Designing a nanobody against a tRNA ligase phosphodiesterase domain

An exposed patch of tryptophans poses a chemical problem: a binder must cover broad, greasy rings while accommodating the polar backbone between them. The site on this target, a tRNA ligase phosphodiesterase domain-containing protein from an unclassified Trichocoleus, is such a patch. All structures and changes in binding described here are computed, and none has been checked by experiment.

Target sequence: MKGILWARLQSNLLLNPLYPNGQPHHITLRYGADRRWWFWLEGVHFVAVAQELAHNRRVQAIAVQLPWWVKILCTNPHPHITLSWIDGAKAKESNEMLSQPHTSFPIRLAVECRIEFKLFHD

Starting nanobody: QVQLQESGGGLVQAGGSLRLSCAASGSIGNIYAMGWYRQAPGKQREFVAISFAGNTRYAGSVKGRFTISRDNAKNTVYLQMNSLEPEDTAVYYCNVIDNGDFYWGQGTQVTVSA

Modelled complex:
Amino acid sequence: MKGILWARLQSNLLLNPLYPNGQPHHITLRYGADRRWWFWLEGVHFVAVAQELAHNRRVQAIAVQLPWWVKILCTNPHPHITLSWIDGAKAKESNEMLSQPHTSFPIRLAVECRIEFKLFHD
Amino acid sequence: QVQLQESGGGLVQAGGSLRLSCAASGSIGNIYAMGWYRQAPGKQREFVAISFAGNTRYAGSVKGRFTISRDNAKNTVYLQMNSLEPEDTAVYYCNVIDNGDFYWGQGTQVTVSA
């Protein structure tokens, strides 16, 4: 069954959203993954470090540093948590924003995470 | 390309033990995880055990009876199978994750007789 391997945030981040939509929820590790091969990771806990609060005119995201054993799992070159976006934008735009010039503020926050598998049809 | 070779399968009576081995060779990058799946006749392939980043995970049906271990210097994973039951009869497949890519062995038959 296809879905998303992600790290669900286990605590609220006390960061001010710039835009009216969204809330911090997860870090995507593998999009379009097959649960048969990855489900054994479900329930694993780790701590990420939020190191950058970033935005452009459409989306705001938190760039994170993953432990090495989690980073190997991550297919995204810019691991992140999407925080907020304007009307008409989508959370997935954070990937492109982080790969392009953008507004950046350094931060340093511990983020407790739990690995989950989200089926596409849940 | 990573090649996997399983060994150690066979016929054993219920309550017996077997030790499976799987050696990885070829163009090995950075092995993240090594583990075992199995497929019984008429069933889909199912998870048995995996070793990754110094951690282990087991399927509920084998926990306490099977032990996975790994020799990183030899790129080899082992499955110690104790207290075997007829329901453990299956082809056992080695699985390796190397640089995010999945590799499978050819399988080794384990048959547990009553």
């Amino acid at each position: 069954m296809k879905g998303i391997l992600w790290a669900r945030l286990q605590s609220n981040l006390l960061l001010n959203p710039l835009y009216p939509n969204g809330q911090p929820h997860h870090i995507t590790l593998r999009y379009g993954a097959d649960r048969r091969w990855w489900f054994w990771l479900e329930g694993v806990h780790f701590v990420a470090v939020a190191q950058e609060l970033a935005h452009n005119r459409r989306v705001q995201a938190i760039a994170v540093q993953l432990p090495w054993w989690v980073k190997i799992l991550c297919t995204n070159p810019h691991p992140h948590i999407t925080l907020s976006w304007i009307d008409g934008a989508k959370a997935k735009e954070s990937n492109e924003m982080l790969s392009q010039p953008h507004t950046s503020f350094p931060i340093r926050l511990a983020v407790e995470c739990r690995i989950e598998f989200k089926l596409f049809h849940d | 390309q990573v090649q996997l070779q399983e060994s150690g399968g066979g016929l054993v009576q219920a309550g017996g033990s077997l030790r499976l081995s799987c050696a990885a060779s070829g163009s090995i990058g950075n092995i993240y995880a090594m583990g075992w799946y199995r497929q019984a006749p008429g069933k889909q392939r199912e998870f048995v055990a995996i070793s990754f980043a110094g951690n282990t995970r087991y399927a509920g049906s084998v926990k306490g009876r099977f032990t996975i271990s790994r020799d990183n210097a030899k790129n080899t994973v082992y499955l110690q199978m104790n207290s075997l039951e007829p329901e453990d009869t299956a082809v056992y497949y080695c699985n390796v994750i190397d640089n995010g890519d999945f590799y499978w062995g050819q399988g080794t038959q384990v048959t547990v007789s009553a």

Residues are numbered sequentially along each chain, without an antibody numbering scheme, and every mutation is in the nanobody. One helical stretch of the target presents W37, W38, F39 and W40, and another presents W68, W69, I72 and L73. The starting nanobody covers the first with its framework, CDR2 and CDR3, and reaches the second with CDR1 and CDR2.

Round 1. With Y32L in CDR1, predicted affinity increases. Leucine keeps tyrosine's contacts with target W69, I72 and L73 but loses its hydrogen bond to the W69 backbone, while binder F52 gains contact with target V44. Nonpolar contact seems to suffice at position 32 in this setting, and the mutation is kept.

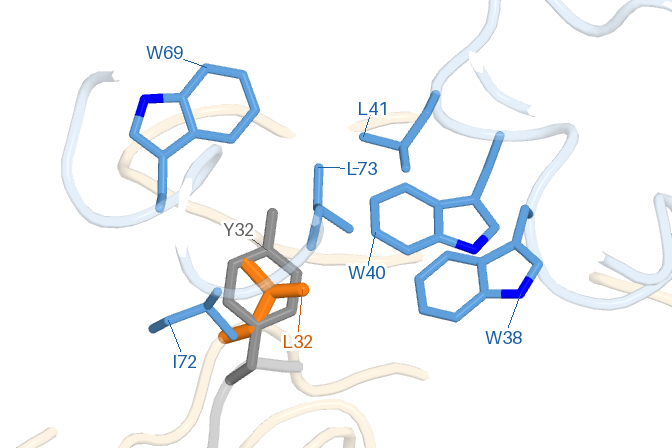
Y32L near target W40, W69, I72 and L73, with the old side chain in gray, the new one in orange and target residues in blue. Throughout, dashed lines are the polar contacts of just the one model drawn; the text goes by what most predictions agree on, which may be fewer bonds.

Round 2. R57F in CDR2 decreases predicted affinity. Arginine forms hydrogen bonds to the backbone of target W40 and E42, which a phenyl ring cannot do. The variant has no reliable modelled pose, so this explanation is an inference. R57 stays.

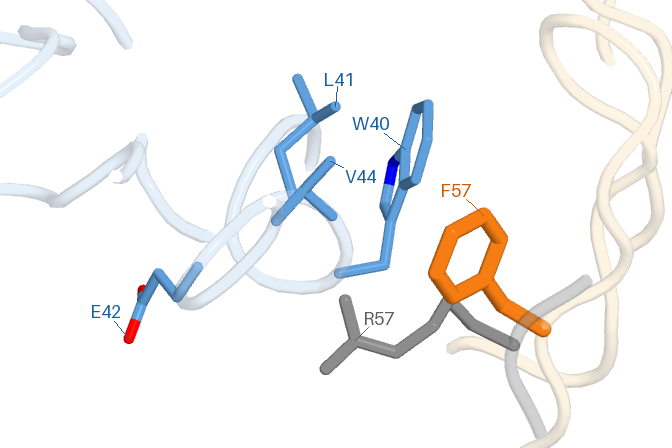
R57F beside target W40, L41, E42 and V44.

Round 3. Predicted affinity decreases with R57H, and again the binding geometry is uncertain. Histidine can donate a hydrogen bond, but it is shorter and usually uncharged. Both substitutions suggest that arginine's long reach to the target backbone matters, and arginine is retained.

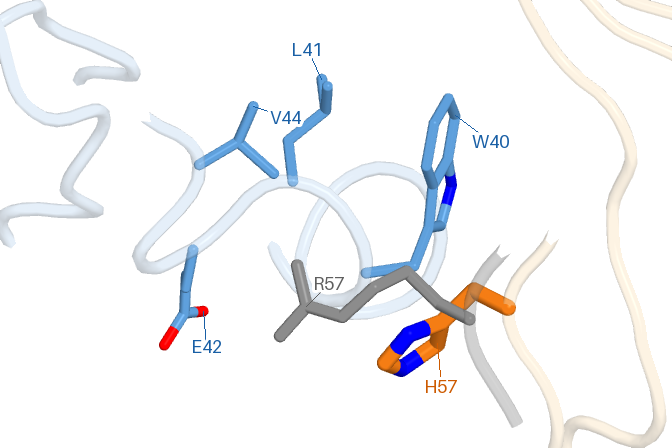
R57H beside target W40, L41, E42 and V44.

Round 4. A53T in CDR2 leaves predicted affinity about the same. Threonine rests against target W69 just as alanine does, and its extra bulk and hydroxyl find no new partner. It is not adopted.

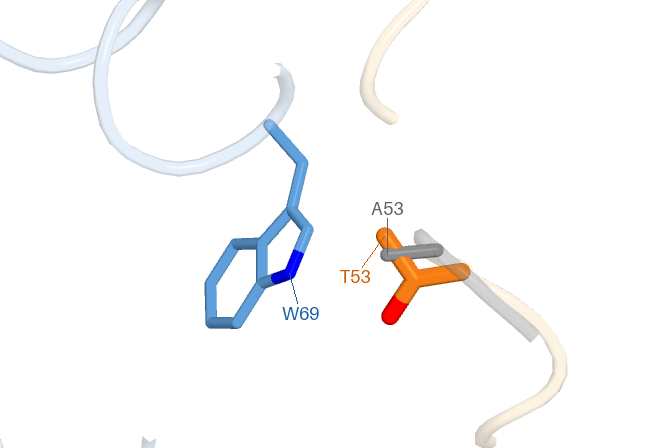
A53T next to target W69.

Round 5. When I50F is introduced in CDR2, predicted affinity decreases. Both side chains touch target W40, and binder Y37 even gains a hydrogen bond to the backbone of target R36, so the contacts do not explain the loss. The rigid ring may fit this space less well than isoleucine, which stays.

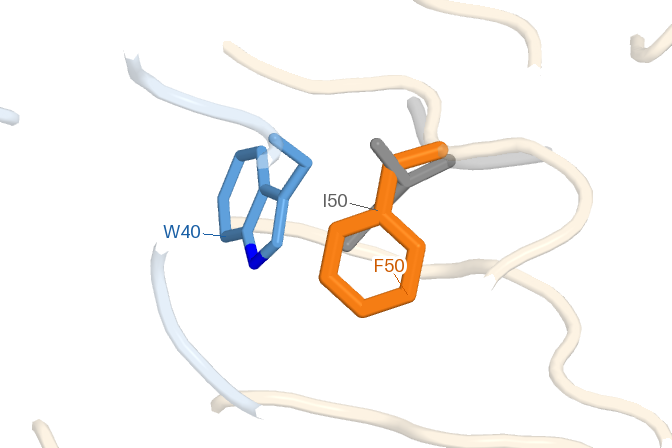
I50F next to target W40.

Round 6. F102I in CDR3 increases predicted affinity. Isoleucine meets target W37 and W38, as phenylalanine does. Binder Y37 and the backbone of binder G100 gain hydrogen bonds to the target's R36 backbone and R30, respectively, although binder L32 loses target I72. The smaller side chain may let the loop settle more favorably, and it joins L32 in the best design so far.

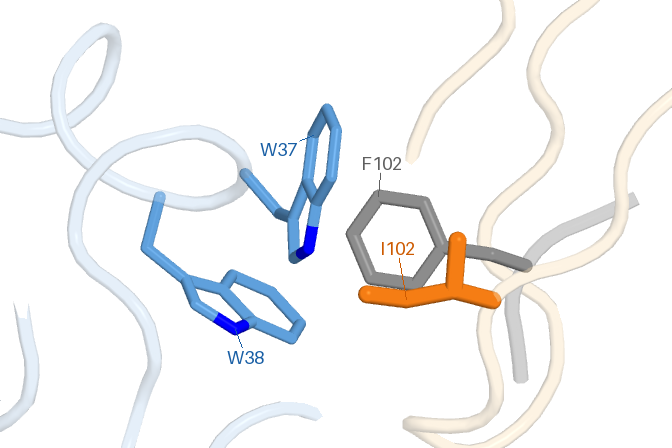
F102I against target W37 and W38.

Round 7. Predicted affinity is essentially unchanged by A33Y in CDR1. Alanine touches only target W40, whereas tyrosine also reaches W69, I72 and L73 and bonds to the W69 backbone. Binder F52 gains target W69, but binder L32 loses target L73. More contact need not mean tighter modelled binding, and the mutation is set aside.

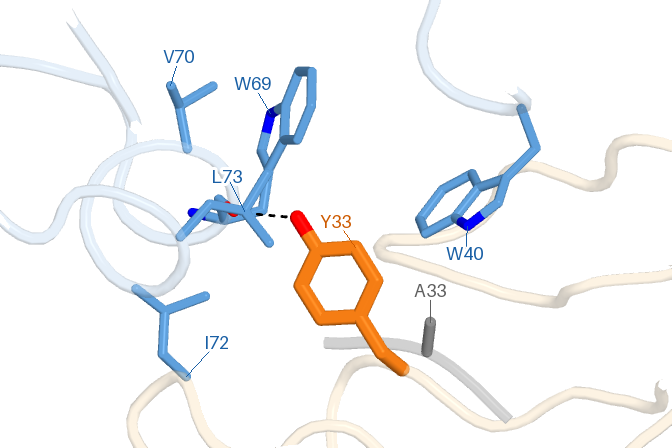
A33Y among target W40, W69, I72 and L73.

Round 8. With L32Y+A33Y+G100S+D101E, predicted affinity increases. Y32 lies against target W68, W69 and I72, while Y33 spans both helical stretches as in round 7. In CDR3, S100 keeps glycine's backbone bond to target R30, pairs its backbone with that of target I72, and adds side-chain hydrogen bonds to the target backbone at I72 and C74. Neither aspartate nor glutamate at 101 makes a lasting contact, and binder Y37 gains a bond to the target W37 backbone. No single mutation can be credited, and all four are carried forward.

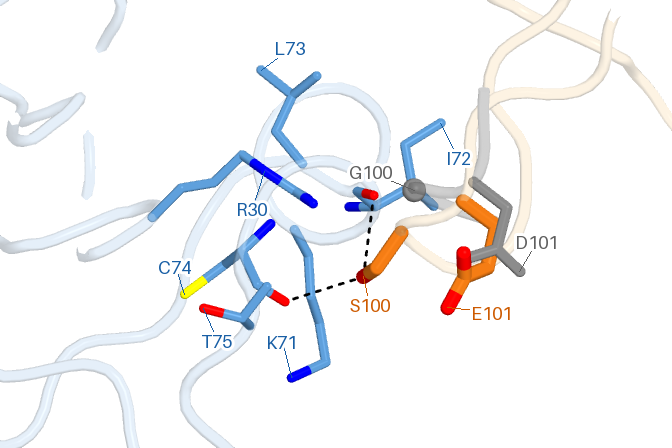
G100S and D101E near target R30, I72, L73 and C74.

Round 9. I28L+Y33P+S100G+I102F decreases predicted affinity. Of tyrosine's partners, P33 retains only target I72, and G100 lacks serine's side-chain bonds. F102 still meets target W37 and W38, and position 28 remains off the interface. Binder Y32 loses target W68 and W69, and binder Y37 loses its bond to target R36. New hydrogen bonds from binder Q44 and N99 apparently cannot compensate, and the set is dropped.

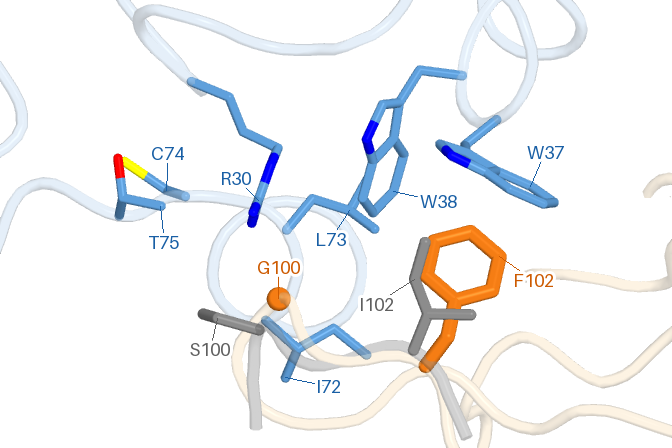
S100G and I102F with target R30, W37, W38, I72 and C74.

Round 10. Y33N sharply decreases predicted affinity. Asparagine keeps only target W40, giving up I72, L73 and W69 along with the backbone hydrogen bond, and binder Y37 loses its bond to target R36. Since alanine does as well as tyrosine in round 7, size is probably not the whole reason: a polar amide may suit this greasy patch poorly, or the design may now depend on the ring. Y33 stays.

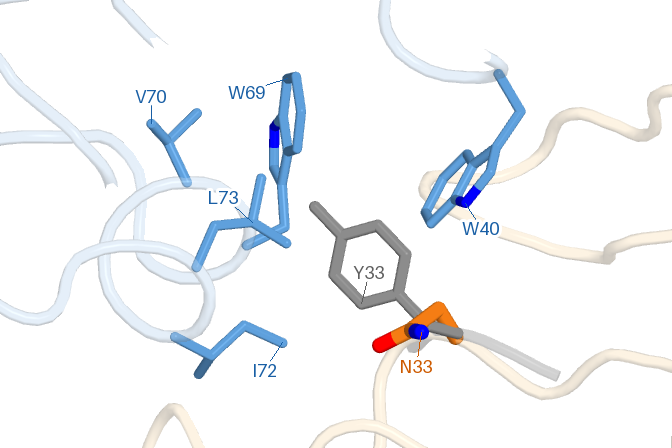
Y33N among target W40, W69, I72 and L73.

Round 11. Predicted affinity increases with A53G. Alanine's contact with target W69 disappears and nothing replaces it, so the contacts offer no explanation. Glycine may allow CDR2 a backbone shape less accessible to alanine or threonine. G53 enters the best design so far.

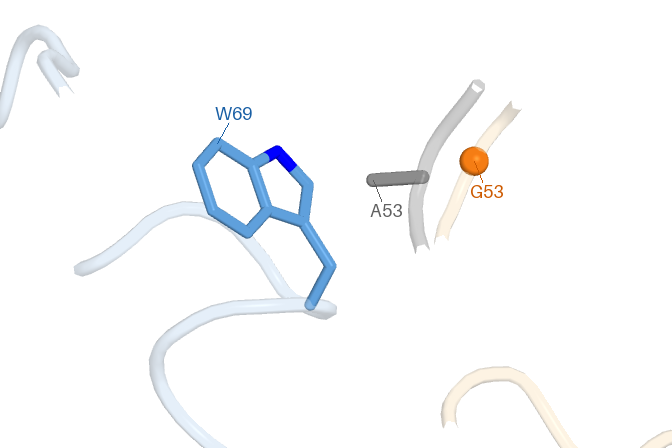
A53G next to target W69.

Round 12. After S100D, predicted affinity decreases. The backbone bonds to target R30 and I72 survive, and binder N30 gains target W68, but the side-chain bonds to target I72 and C74 vanish. Serine's hydroxyl probably donates to backbone carbonyls, a role a carboxylate cannot fill. Serine is retained.

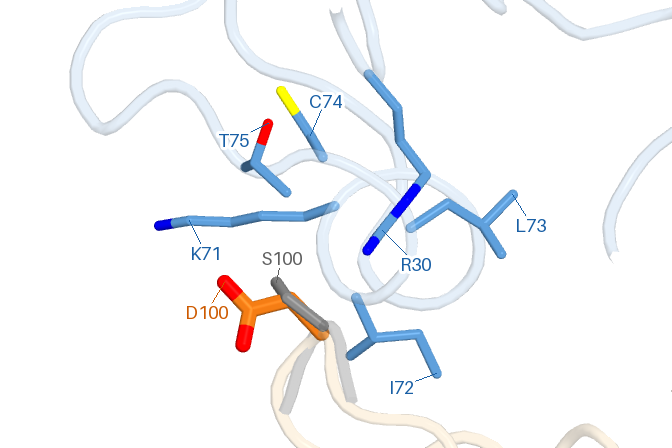
S100D near target R30, I72, L73 and C74.

Round 13. I50D+F52M+R57H+S100Y causes a large decrease in predicted affinity, and the variant cannot be placed on the target with confidence. The mutations alter the nonpolar cover over target W40 and V44, introduce a charge there, and replace the hydrogen-bonding side chains of binder R57 and S100. R57H is unfavorable alone, but each mutation's share is unknown. None is kept.

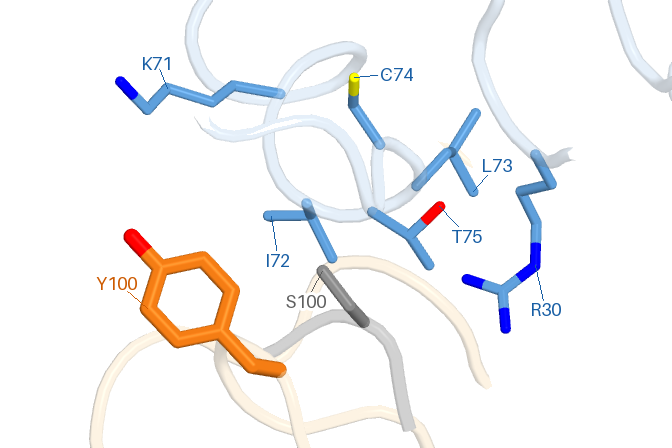
S100Y near target R30, I72, L73 and C74, with the variant laid onto the earlier design's pose.

Round 14. D98S in CDR3 has little effect on predicted affinity. Either side chain only grazes target I72, so the charge here seems to matter little. D98 stays.

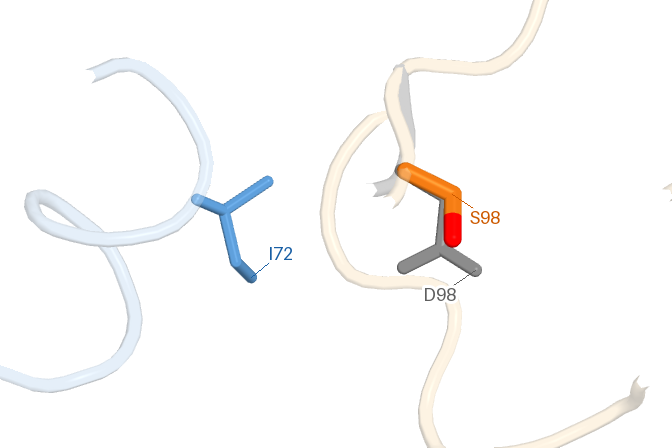
D98S near target I72.

Round 15. With I102L, predicted affinity holds roughly steady. Leucine covers the same target W37 and W38, while binder I97 gains target L73 and binder Y37 loses its bond to target R36. Either branched aliphatic side chain appears to fit, and isoleucine remains.

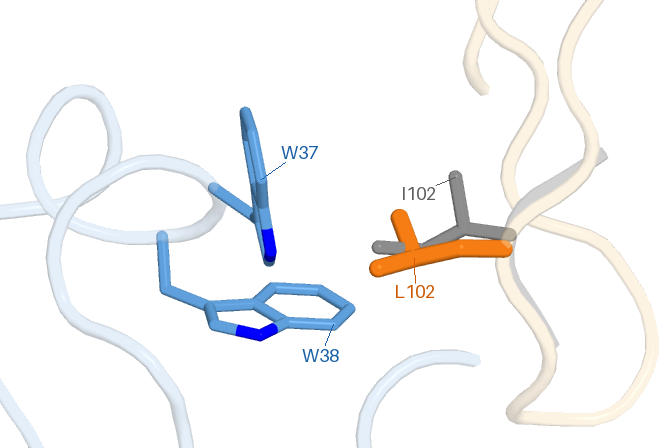
I102L against target W37 and W38.

Round 16. Predicted affinity decreases steeply with I31N+Y33N+S100G+I102Q. N33 bonds to the target W69 backbone and touches I72 but loses W40 and L73. G100 lacks serine's side-chain bonds, Q102 loses target W37, and binder Y32 loses target W68 and W69. Scattered gains, including N31 against target W68, apparently fall short. The result agrees with round 10 without isolating a cause, and the set is discarded.

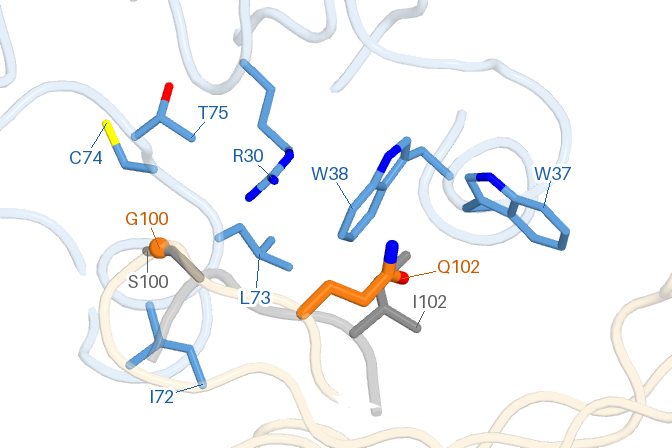
S100G and I102Q with target R30, W37, W38, I72 and C74.

Round 17. Y33W+I50V+F52G+S100E greatly decreases predicted affinity. W33 keeps tyrosine's interactions and extends to target L41 and the W69 side chain, and V50 still touches target W40. However, G52 gives up target W40 and V44, and E100 loses serine's side-chain bonds. These losses plausibly outweigh the gains, though tryptophan cannot be judged separately. The set is not adopted.

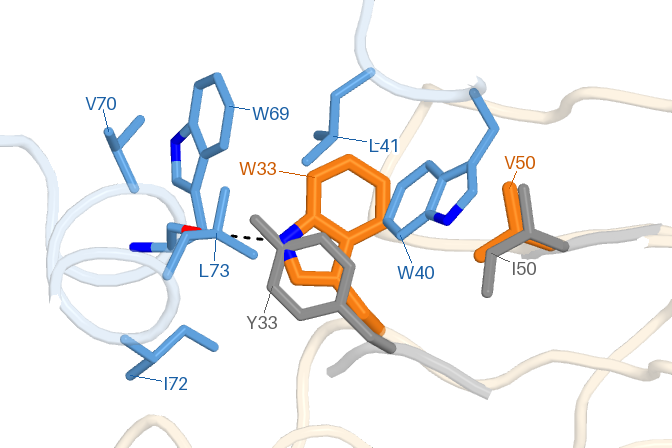
Y33W and I50V with target W40, L41, W69, I72 and L73.

The best design overall comes from round 11 and carries A33Y+A53G+G100S+D101E+F102I, with position 32 back to tyrosine. Its predicted affinity is far above that of the starting nanobody, and its interface is modelled with confidence.

Final nanobody: QVQLQESGGGLVQAGGSLRLSCAASGSIGNIYYMGWYRQAPGKQREFVAISFGGNTRYAGSVKGRFTISRDNAKNTVYLQMNSLEPEDTAVYYCNVIDNSEIYWGQGTQVTVSA

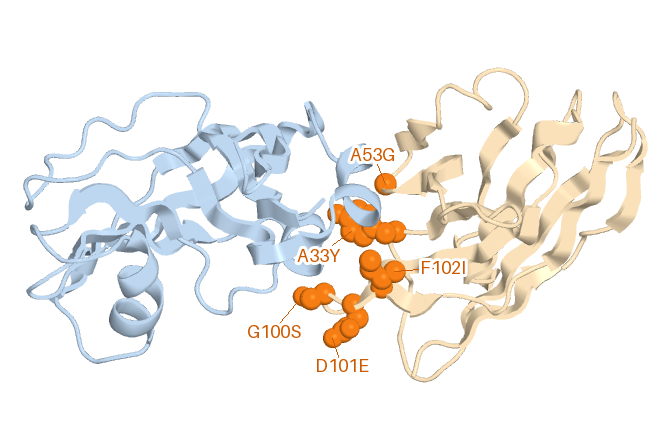
The final complex, with the target in pale blue, the binder in pale orange and side chains that differ from the start as orange spheres.

For this target, the predictions favor close nonpolar cover of the tryptophans combined with hydrogen bonds to the backbone. Binder Y33 bridges target W40 and the I72/L73 patch, with binder Y32 against target W68 and W69. Binder F47, I50, F52 and I97 surround target W40, and binder Y37, R45 and W104 meet target W37, although of these only I50 is tested alone. Position 102 does best with isoleucine or leucine against target W37 and W38, and position 53 with glycine. The polar anchors are a long donor, arginine, at 57 and a small hydroxyl, serine, at 100.

The predictions disfavor asparagine at 33, phenylalanine at 50 or 102, phenylalanine or histidine at 57, and aspartate at 100. Extra contacts alone do not reliably increase predicted affinity, so each side chain is best judged together with its neighbors.